# Designing a minibinder against a Bacteroidota peptidyl-prolyl cis-trans isomerase

Target, a peptidyl-prolyl cis-trans isomerase from Bacteroidota: MKNSILSLLSLLLATTLLAQTSPAKKVTPAANKSTPAATKMAAPAAPRTTAPAAVALKTDIDSVSYALGISLASYYKAQGVSQLNTLLLSRAVSDLLQGKPTVLDNAASSTILNNYMTRLQSEKSKFNKQEGELFLAENKKRPEVKTTASGLQYEVLVQGAGEQPTAVDTVTCHYRGTFLDGKGFDNSYDRGQPISFPLNGVIRGWTEGLQLMKTGSKYRFYIPYSLGYGESDYMSIPGGSMLIFEVELIDIKRKK

Starting binder: MENLTSKELKELWNFSRRRLQQLEIKYFVGEELSDEEYEEMDELQEILEKAYKIAKKRGFPHL

Predicted starting complex, target first:
Amino acid sequence: MKNSILSLLSLLLATTLLAQTSPAKKVTPAANKSTPAATKMAAPAAPRTTAPAAVALKTDIDSVSYALGISLASYYKAQGVSQLNTLLLSRAVSDLLQGKPTVLDNAASSTILNNYMTRLQSEKSKFNKQEGELFLAENKKRPEVKTTASGLQYEVLVQGAGEQPTAVDTVTCHYRGTFLDGKGFDNSYDRGQPISFPLNGVIRGWTEGLQLMKTGSKYRFYIPYSLGYGESDYMSIPGGSMLIFEVELIDIKRKK
Amino acid sequence: MENLTSKELKELWNFSRRRLQQLEIKYFVGEELSDEEYEEMDELQEILEKAYKIAKKRGFPHL
């Protein structure tokens, strides 16, 4: 999990960090561990294939150039960038590699990129908030869904008969967390063991919601972003996200 | 770090992630980083790794 998150972010950055990990005597190994395309000759005439978008990669530099483009686009796409001016991108690469003056220096480029990424994060959070608000407005119309004064929505999947916790108690739960699109972000059942935690140490939707449950219950919670992790990104949770949790309350340890 | 509340851990994570991104962009566009900034990048990466492990151990519903 941690490696997956950092690996996606570090695909492009790891190569640059390796180039600067030791300023003294740093030699970029140009050693291409090329998988030799030395296929045994005498292959029959391969069927003629048309490249997607009619592009051919004839030389090593063609292949390297295209792979760099894929790496760059993948990185920025993951950050939420949907459009780039590829002519200006190509121009900047050419200017720098040929030693020509560039339109933007490194400091101006850093400032522009930082400002743009900050704005994209804010816009993504706004979109997530609106998407969640639309879902919650429709979801509360379902007869099995109850809405509390805070805006927390829930439905009872299994009704238990035990005691209810208070905010100062420690609870033991199984849970499954998903986003609106059904993508899971955490699941205690797959780890094979429940978790225990003080109920006043969790997101507000859980603190409120679990106090509605009796031990042995299983509820589904629909948690507005304001009762979840809020507007800012937090690890794998995008800013402004509403959250869907299935929670099974197993045990309560009363605070003495 | 394991003594931090979930709110404090979230604030540390958000600050560290933002600061690391700023330094990474600076490096990526070819600005020269100081020795202190290189050390800061290493420290931020370690902070983020530790924070993630703590949050994962606690479960993501911790705030």

All structures and binding effects described here were predicted by computation, not measured in a laboratory.

## The tail, the interhelix loop and helix 1

The first variant combined His62Ala and Leu63Ala in the binder's C-terminal tail. His62 had rested on target Phe197, while Leu63 touched Val202, Ile203 and Tyr229 and formed a backbone hydrogen bond with Gly201. The pair was predicted to be advantageous and became the parent sequence. The alanines kept these contacts except the packing on Tyr229, which now hydrogen-bonded to the Ala62 backbone. Smaller side chains may have let the tail settle, though neither substitution was tested alone.

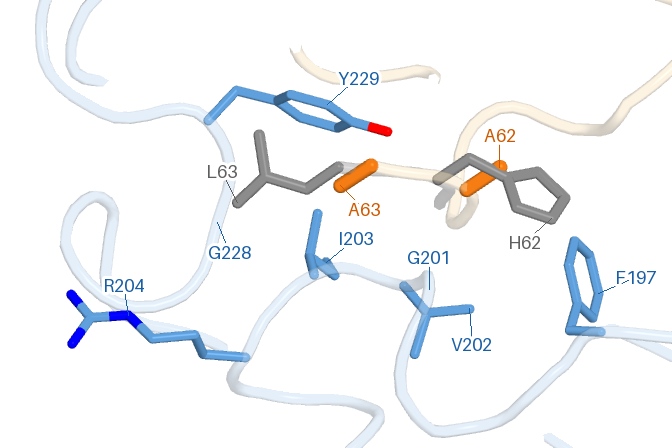
His62Ala and Leu63Ala near target Phe197, Gly201, Val202, Ile203 and Tyr229, with old side chains gray, new ones orange and target residues blue. In every panel, a dashed line is a polar contact in that particular model; the discussion ignores those that don't recur across predictions.

Glu31Asp shortened a residue in the loop between the binder's helices that touched target Asn106 and Ala107 and hydrogen-bonded to Ser110. It was predicted to be tolerated and was not kept. Asp31 reached only Asn106, suggesting the other contacts were dispensable.

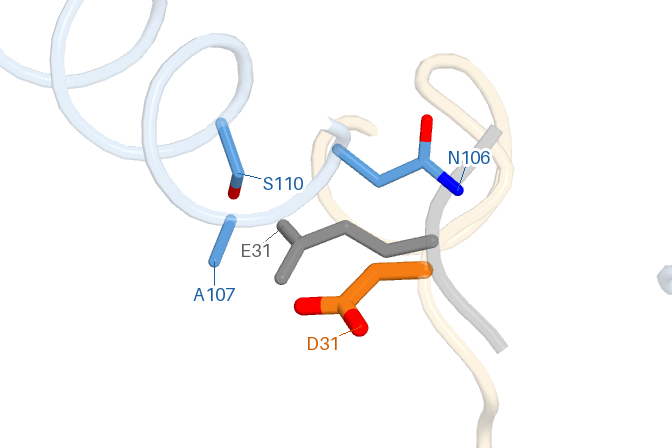
Glu31Asp beside target Asn106, Ala107 and Ser110.

Lys10Asp reversed the charge of a helix 1 residue that lay against target Tyr234 and hydrogen-bonded to the Tyr229 backbone. The reversal was predicted to be tolerated, and the parent stayed. Asp10 retained only Tyr234. In the shifted pose, binder Lys56 gained a salt bridge to target Asp186 but approached the like-charged Arg191, so gains and losses may have cancelled.

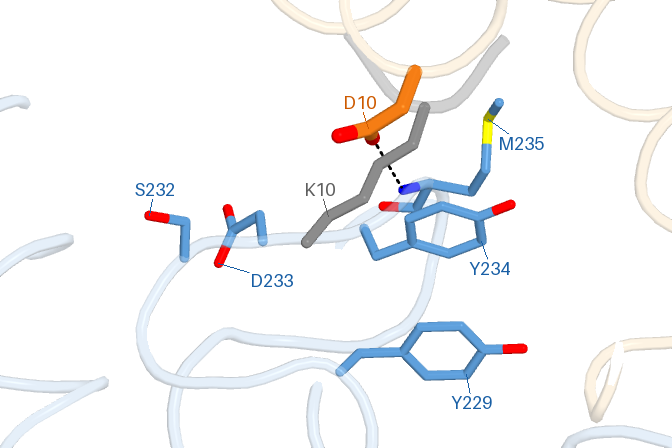
Lys10Asp with target Tyr229, Tyr234 and Met235.

Val29Ser came with Arg58Leu. Val29, at the end of helix 1, had contacted target Asn106, Ser109 and Ser110, while Arg58 in helix 2 only grazed Ile195 and Phe197. Predicted to be tolerated, the pair was set aside. Ser29 lost Asn106 but hydrogen-bonded to the Ser110 backbone, Leu58 remained peripheral, and binder Ala63 lost its contacts as the pose moved.

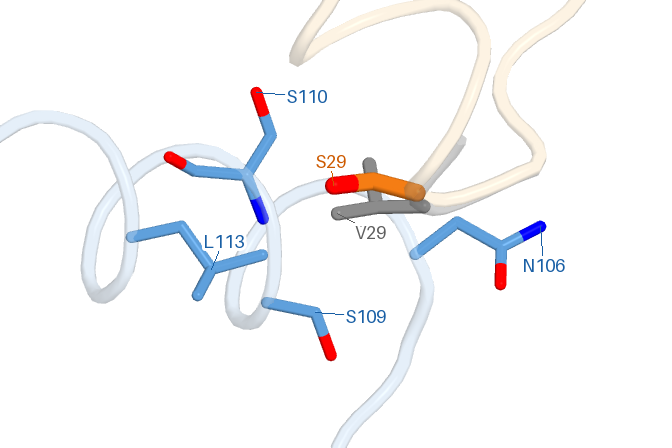
Val29Ser near target Asn106, Ser109 and Ser110, with the old binder laid onto the new pose.

## The tail and the end of helix 2

Ala62Leu enlarged the tail residue that touched target Phe197 and bonded through its backbone to Tyr229. This was predicted to be severely damaging and was dropped. Leu62 added contact with target Val202, but the tail's hydrogen bonds to Tyr229 and Gly201 disappeared. The extra bulk probably displaced the backbone, consistent with the earlier result for the alanine pair.

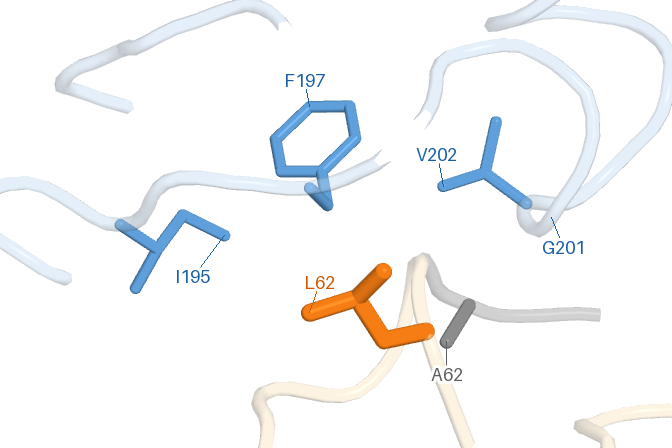
Ala62Leu among target Ile195, Phe197, Gly201 and Val202.

Pro61Leu replaced a proline that sat among target Tyr175, Phe197, Trp206 and Phe245, its backbone hydrogen-bonded to that of Ile203. The substitution was predicted to be damaging, so proline stayed. Leucine touched the same aromatic rings but traded the Ile203 bond for one to Tyr229. Proline's compact, rigid ring likely suited the pocket better than a flexible hydrophobic chain.

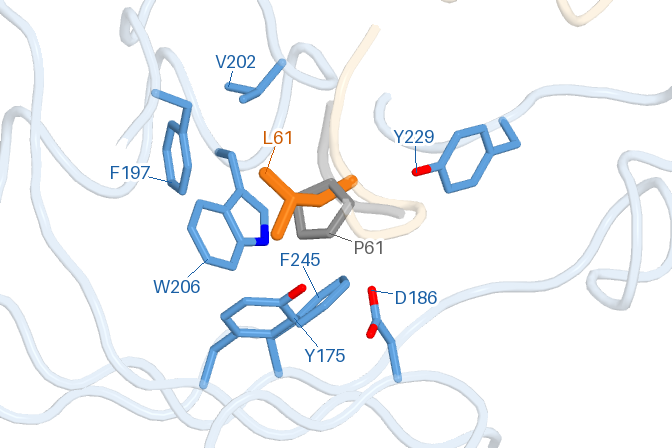
Pro61Leu with target Tyr175, Phe197, Trp206, Tyr229 and Phe245.

In helix 2, Ala55Tyr put a large ring where a methyl group had met target Met235. It was predicted to be damaging and was discarded. Tyr55 touched both Tyr234 and Met235, but binder Tyr52 and Phe60 lost Met235, suggesting that the ring crowded out its neighbours.

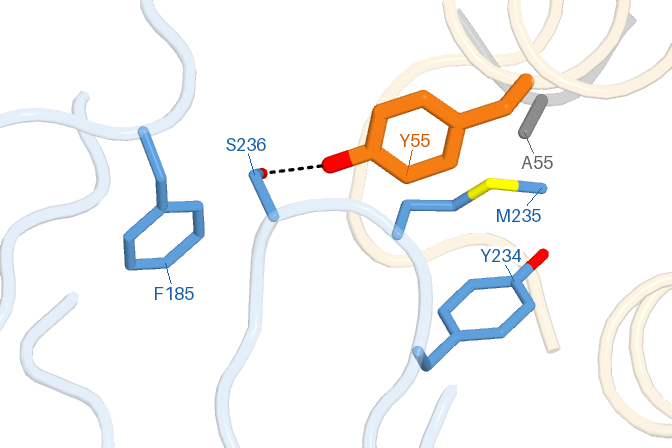
Ala55Tyr beside target Tyr234 and Met235.

## The helices and their neighbouring loops

Ser6Tyr changed a residue early in helix 1 that only brushed target Tyr234. The variant was predicted to be advantageous and became the parent sequence. Tyr6 lay across target Gly201, Val202 and Ile203, probably covering a largely nonpolar patch that serine could not reach. Binder Ala63 gave up Gly201 and Val202 for a backbone hydrogen bond to Tyr234, and Lys10 now packed on Tyr229 instead of hydrogen-bonding to it.

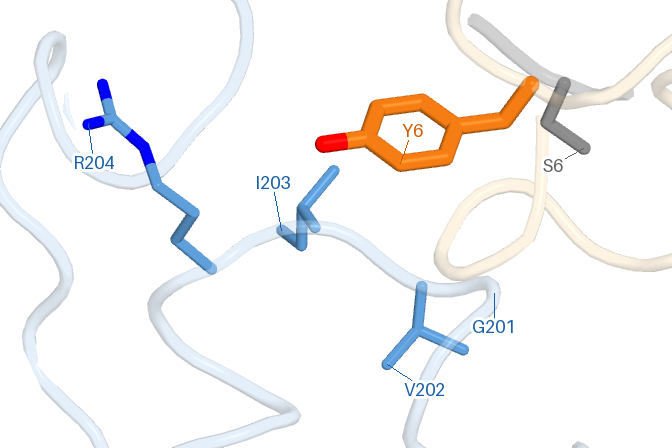
Ser6Tyr against target Gly201, Val202 and Ile203, with the old binder laid onto the new pose.

Glu49Ile removed a helix 2 charge that had touched target Pro23. It was predicted to be tolerated and was not carried forward. Ile49 found no lasting partner, so this position apparently contributed little.

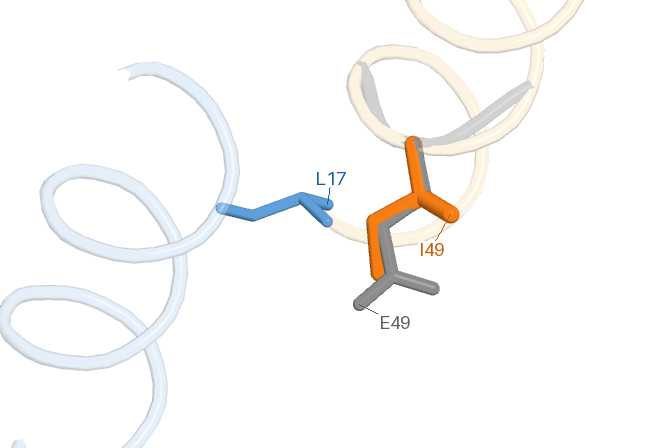
Glu49Ile near target Leu17, with the old binder laid onto the new pose.

Glu31Tyr was paired with Glu37Tyr. Glu31 had contacted target Asn106, Ala107 and Ser110, whereas Glu37 in helix 2 had no consistent partner. Together they were predicted to be severely damaging and were rejected. The binder could not be placed reliably on the target, so contacts offered no explanation and neither tyrosine could be singled out.

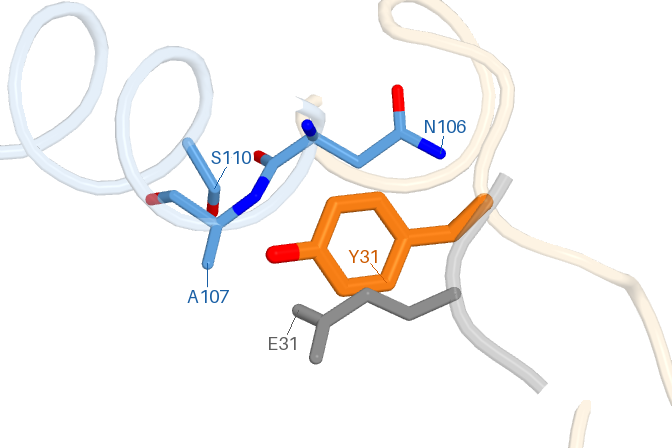
Glu31Tyr with target Asn106, Ala107 and Ser110.

Pro61Met revisited the proline held in the target's aromatic pocket and bonded to Ile203. Methionine was predicted to be severely damaging and was not retained. It preserved the Ile203 bond but lost Phe197, while binder Tyr6 slipped off Gly201 and Val202. Since leucine had lost that bond and methionine had not, the likelier common cause was losing proline's shape and rigidity.

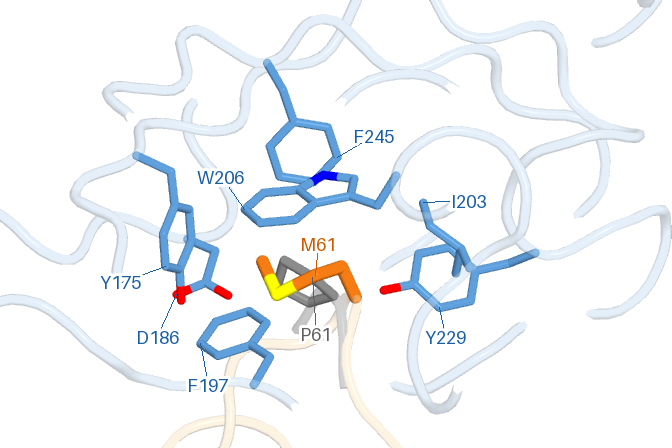
Pro61Met among target Tyr175, Phe197, Ile203, Trp206 and Phe245.

Another variant joined Glu8Trp, at a helix 1 position without steady target contact, to Glu31Lys, at the residue touching target Asn106, Ala107 and Ser110. The combination was predicted to be damaging, leaving the parent unchanged. Trp8 found no partner, and Lys31 lost only the Ser110 hydrogen bond. Asp31 had lost that bond harmlessly, so the changed charge, the tryptophan or the shifted pose may have mattered more.

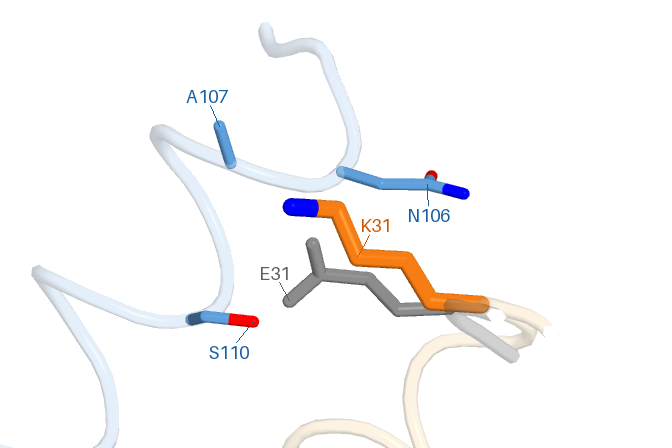
Glu31Lys beside target Asn106, Ala107 and Ser110.

## Helix 1 and the edges of the interface

Asn14Arg lengthened a helix 1 residue that barely reached target Ser232, Asp233 and Tyr234. Predicted to be advantageous, it became the new parent sequence. Arg14 packed on Ser232 and hydrogen-bonded to the backbones of Tyr229, Ser232 and Asp233. Its reach and guanidinium donors likely suited the loop's carbonyl oxygens, although binder Lys10 lost contact with Tyr229.

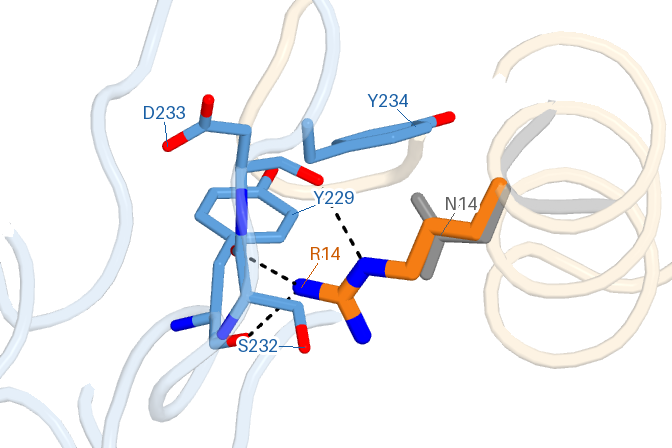
Asn14Arg with target Tyr229, Ser232, Asp233 and Tyr234.

Arg58Lys kept the charge at a helix 2 position that skimmed target Ile195 and Phe197. The swap was predicted to be damaging, and arginine stayed. Lys58 was equally peripheral, and binder Lys56 came close to target Arg191. Repulsion was a doubtful explanation, because the same approach had appeared in tolerated variants, including the one carrying Leu58.

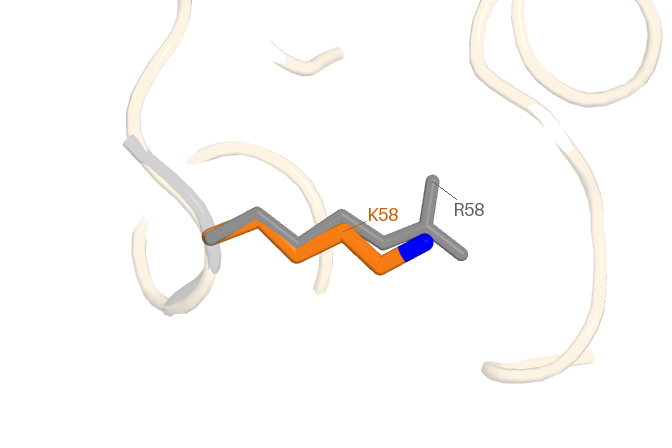
Arg58Lys, with no target residue close enough to be drawn.

Leu9Phe was combined with Asp42Thr. Leu9 in helix 1 had grazed target Tyr234, while Asp42 in helix 2 touched Met1 and hydrogen-bonded to Ser4. This variant was predicted to be severely damaging and was abandoned. Phe9 reached target Met235, but Thr42 held no steady contact and binder Tyr6 lost Gly201. Either added bulk or the lost hydrogen bond could have been responsible.

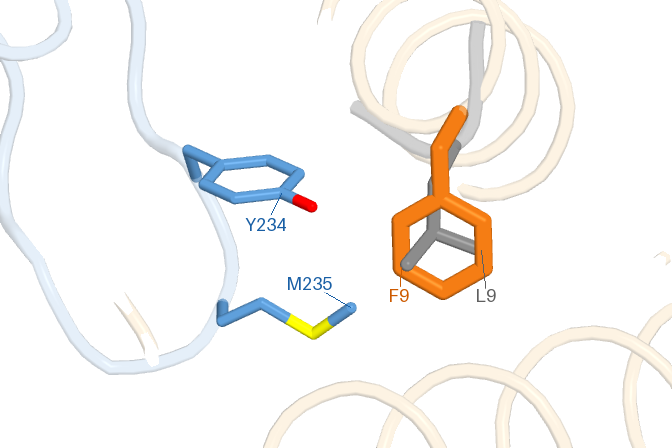
Leu9Phe near target Tyr234 and Met235.

Tyr27Glu altered a helix 1 residue with no persistent target contact. It was predicted to be tolerated, and the parent was retained. Glu27 also stayed unengaged, and binder Glu31 again lost its bond to target Ser110 without apparent cost.

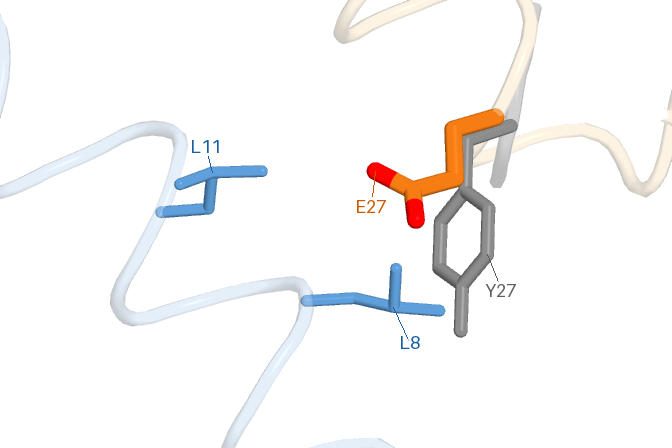
Tyr27Glu near target Leu8 and Leu11.

Lys10Ile replaced a helix 1 lysine that by now touched only target Tyr234. The substitution was predicted to be advantageous and was kept. Ile10 packed against both Tyr229 and Tyr234. With aspartate no better than lysine earlier, the site appeared to reward nonpolar contact with these rings over either charge.

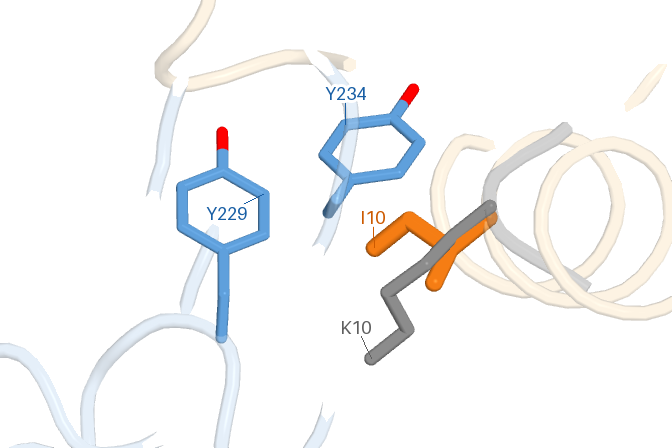
Lys10Ile beside target Tyr229 and Tyr234.

## What the target wants from a binder

The best design carried Ser6Tyr, Lys10Ile, Asn14Arg, His62Ala and Leu63Ala. It was predicted to be far better than the starting binder, with a confidently modelled interface.

Final binder: MENLTYKELIELWRFSRRRLQQLEIKYFVGEELSDEEYEEMDELQEILEKAYKIAKKRGFPAA

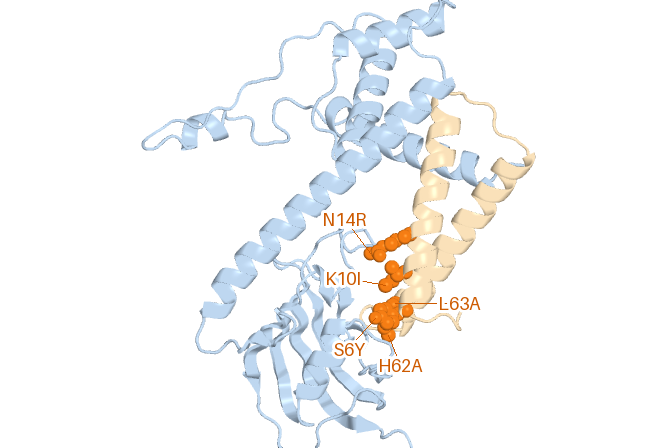
The final complex, with the target pale blue, the binder pale orange and side chains that differ from the start as orange spheres.

The predictions favored proline at binder position 61, seated in the target's aromatic pocket and followed by small residues that left room for backbone hydrogen bonds. Along helix 1, they favored an aromatic side chain at 6 over target Gly201 to Ile203, a branched hydrophobic one at 10 against Tyr229 and Tyr234, and arginine at 14 to reach the loop backbone. Binder Trp13, Tyr52, Phe60 and a small Ala55 surrounded target Met235, though only position 55 was varied. Binder Ile25, Val29 and Glu31 met the target helix around Ser110, where small polar replacements at 29 and 31 brought no gain.

The predictions disfavored replacing Pro61, adding bulk at 55 or 62, and putting lysine at 58. They also argued for caution with tyrosine or lysine at 31 and with changes at 9 or 42, although these were tested only in pairs.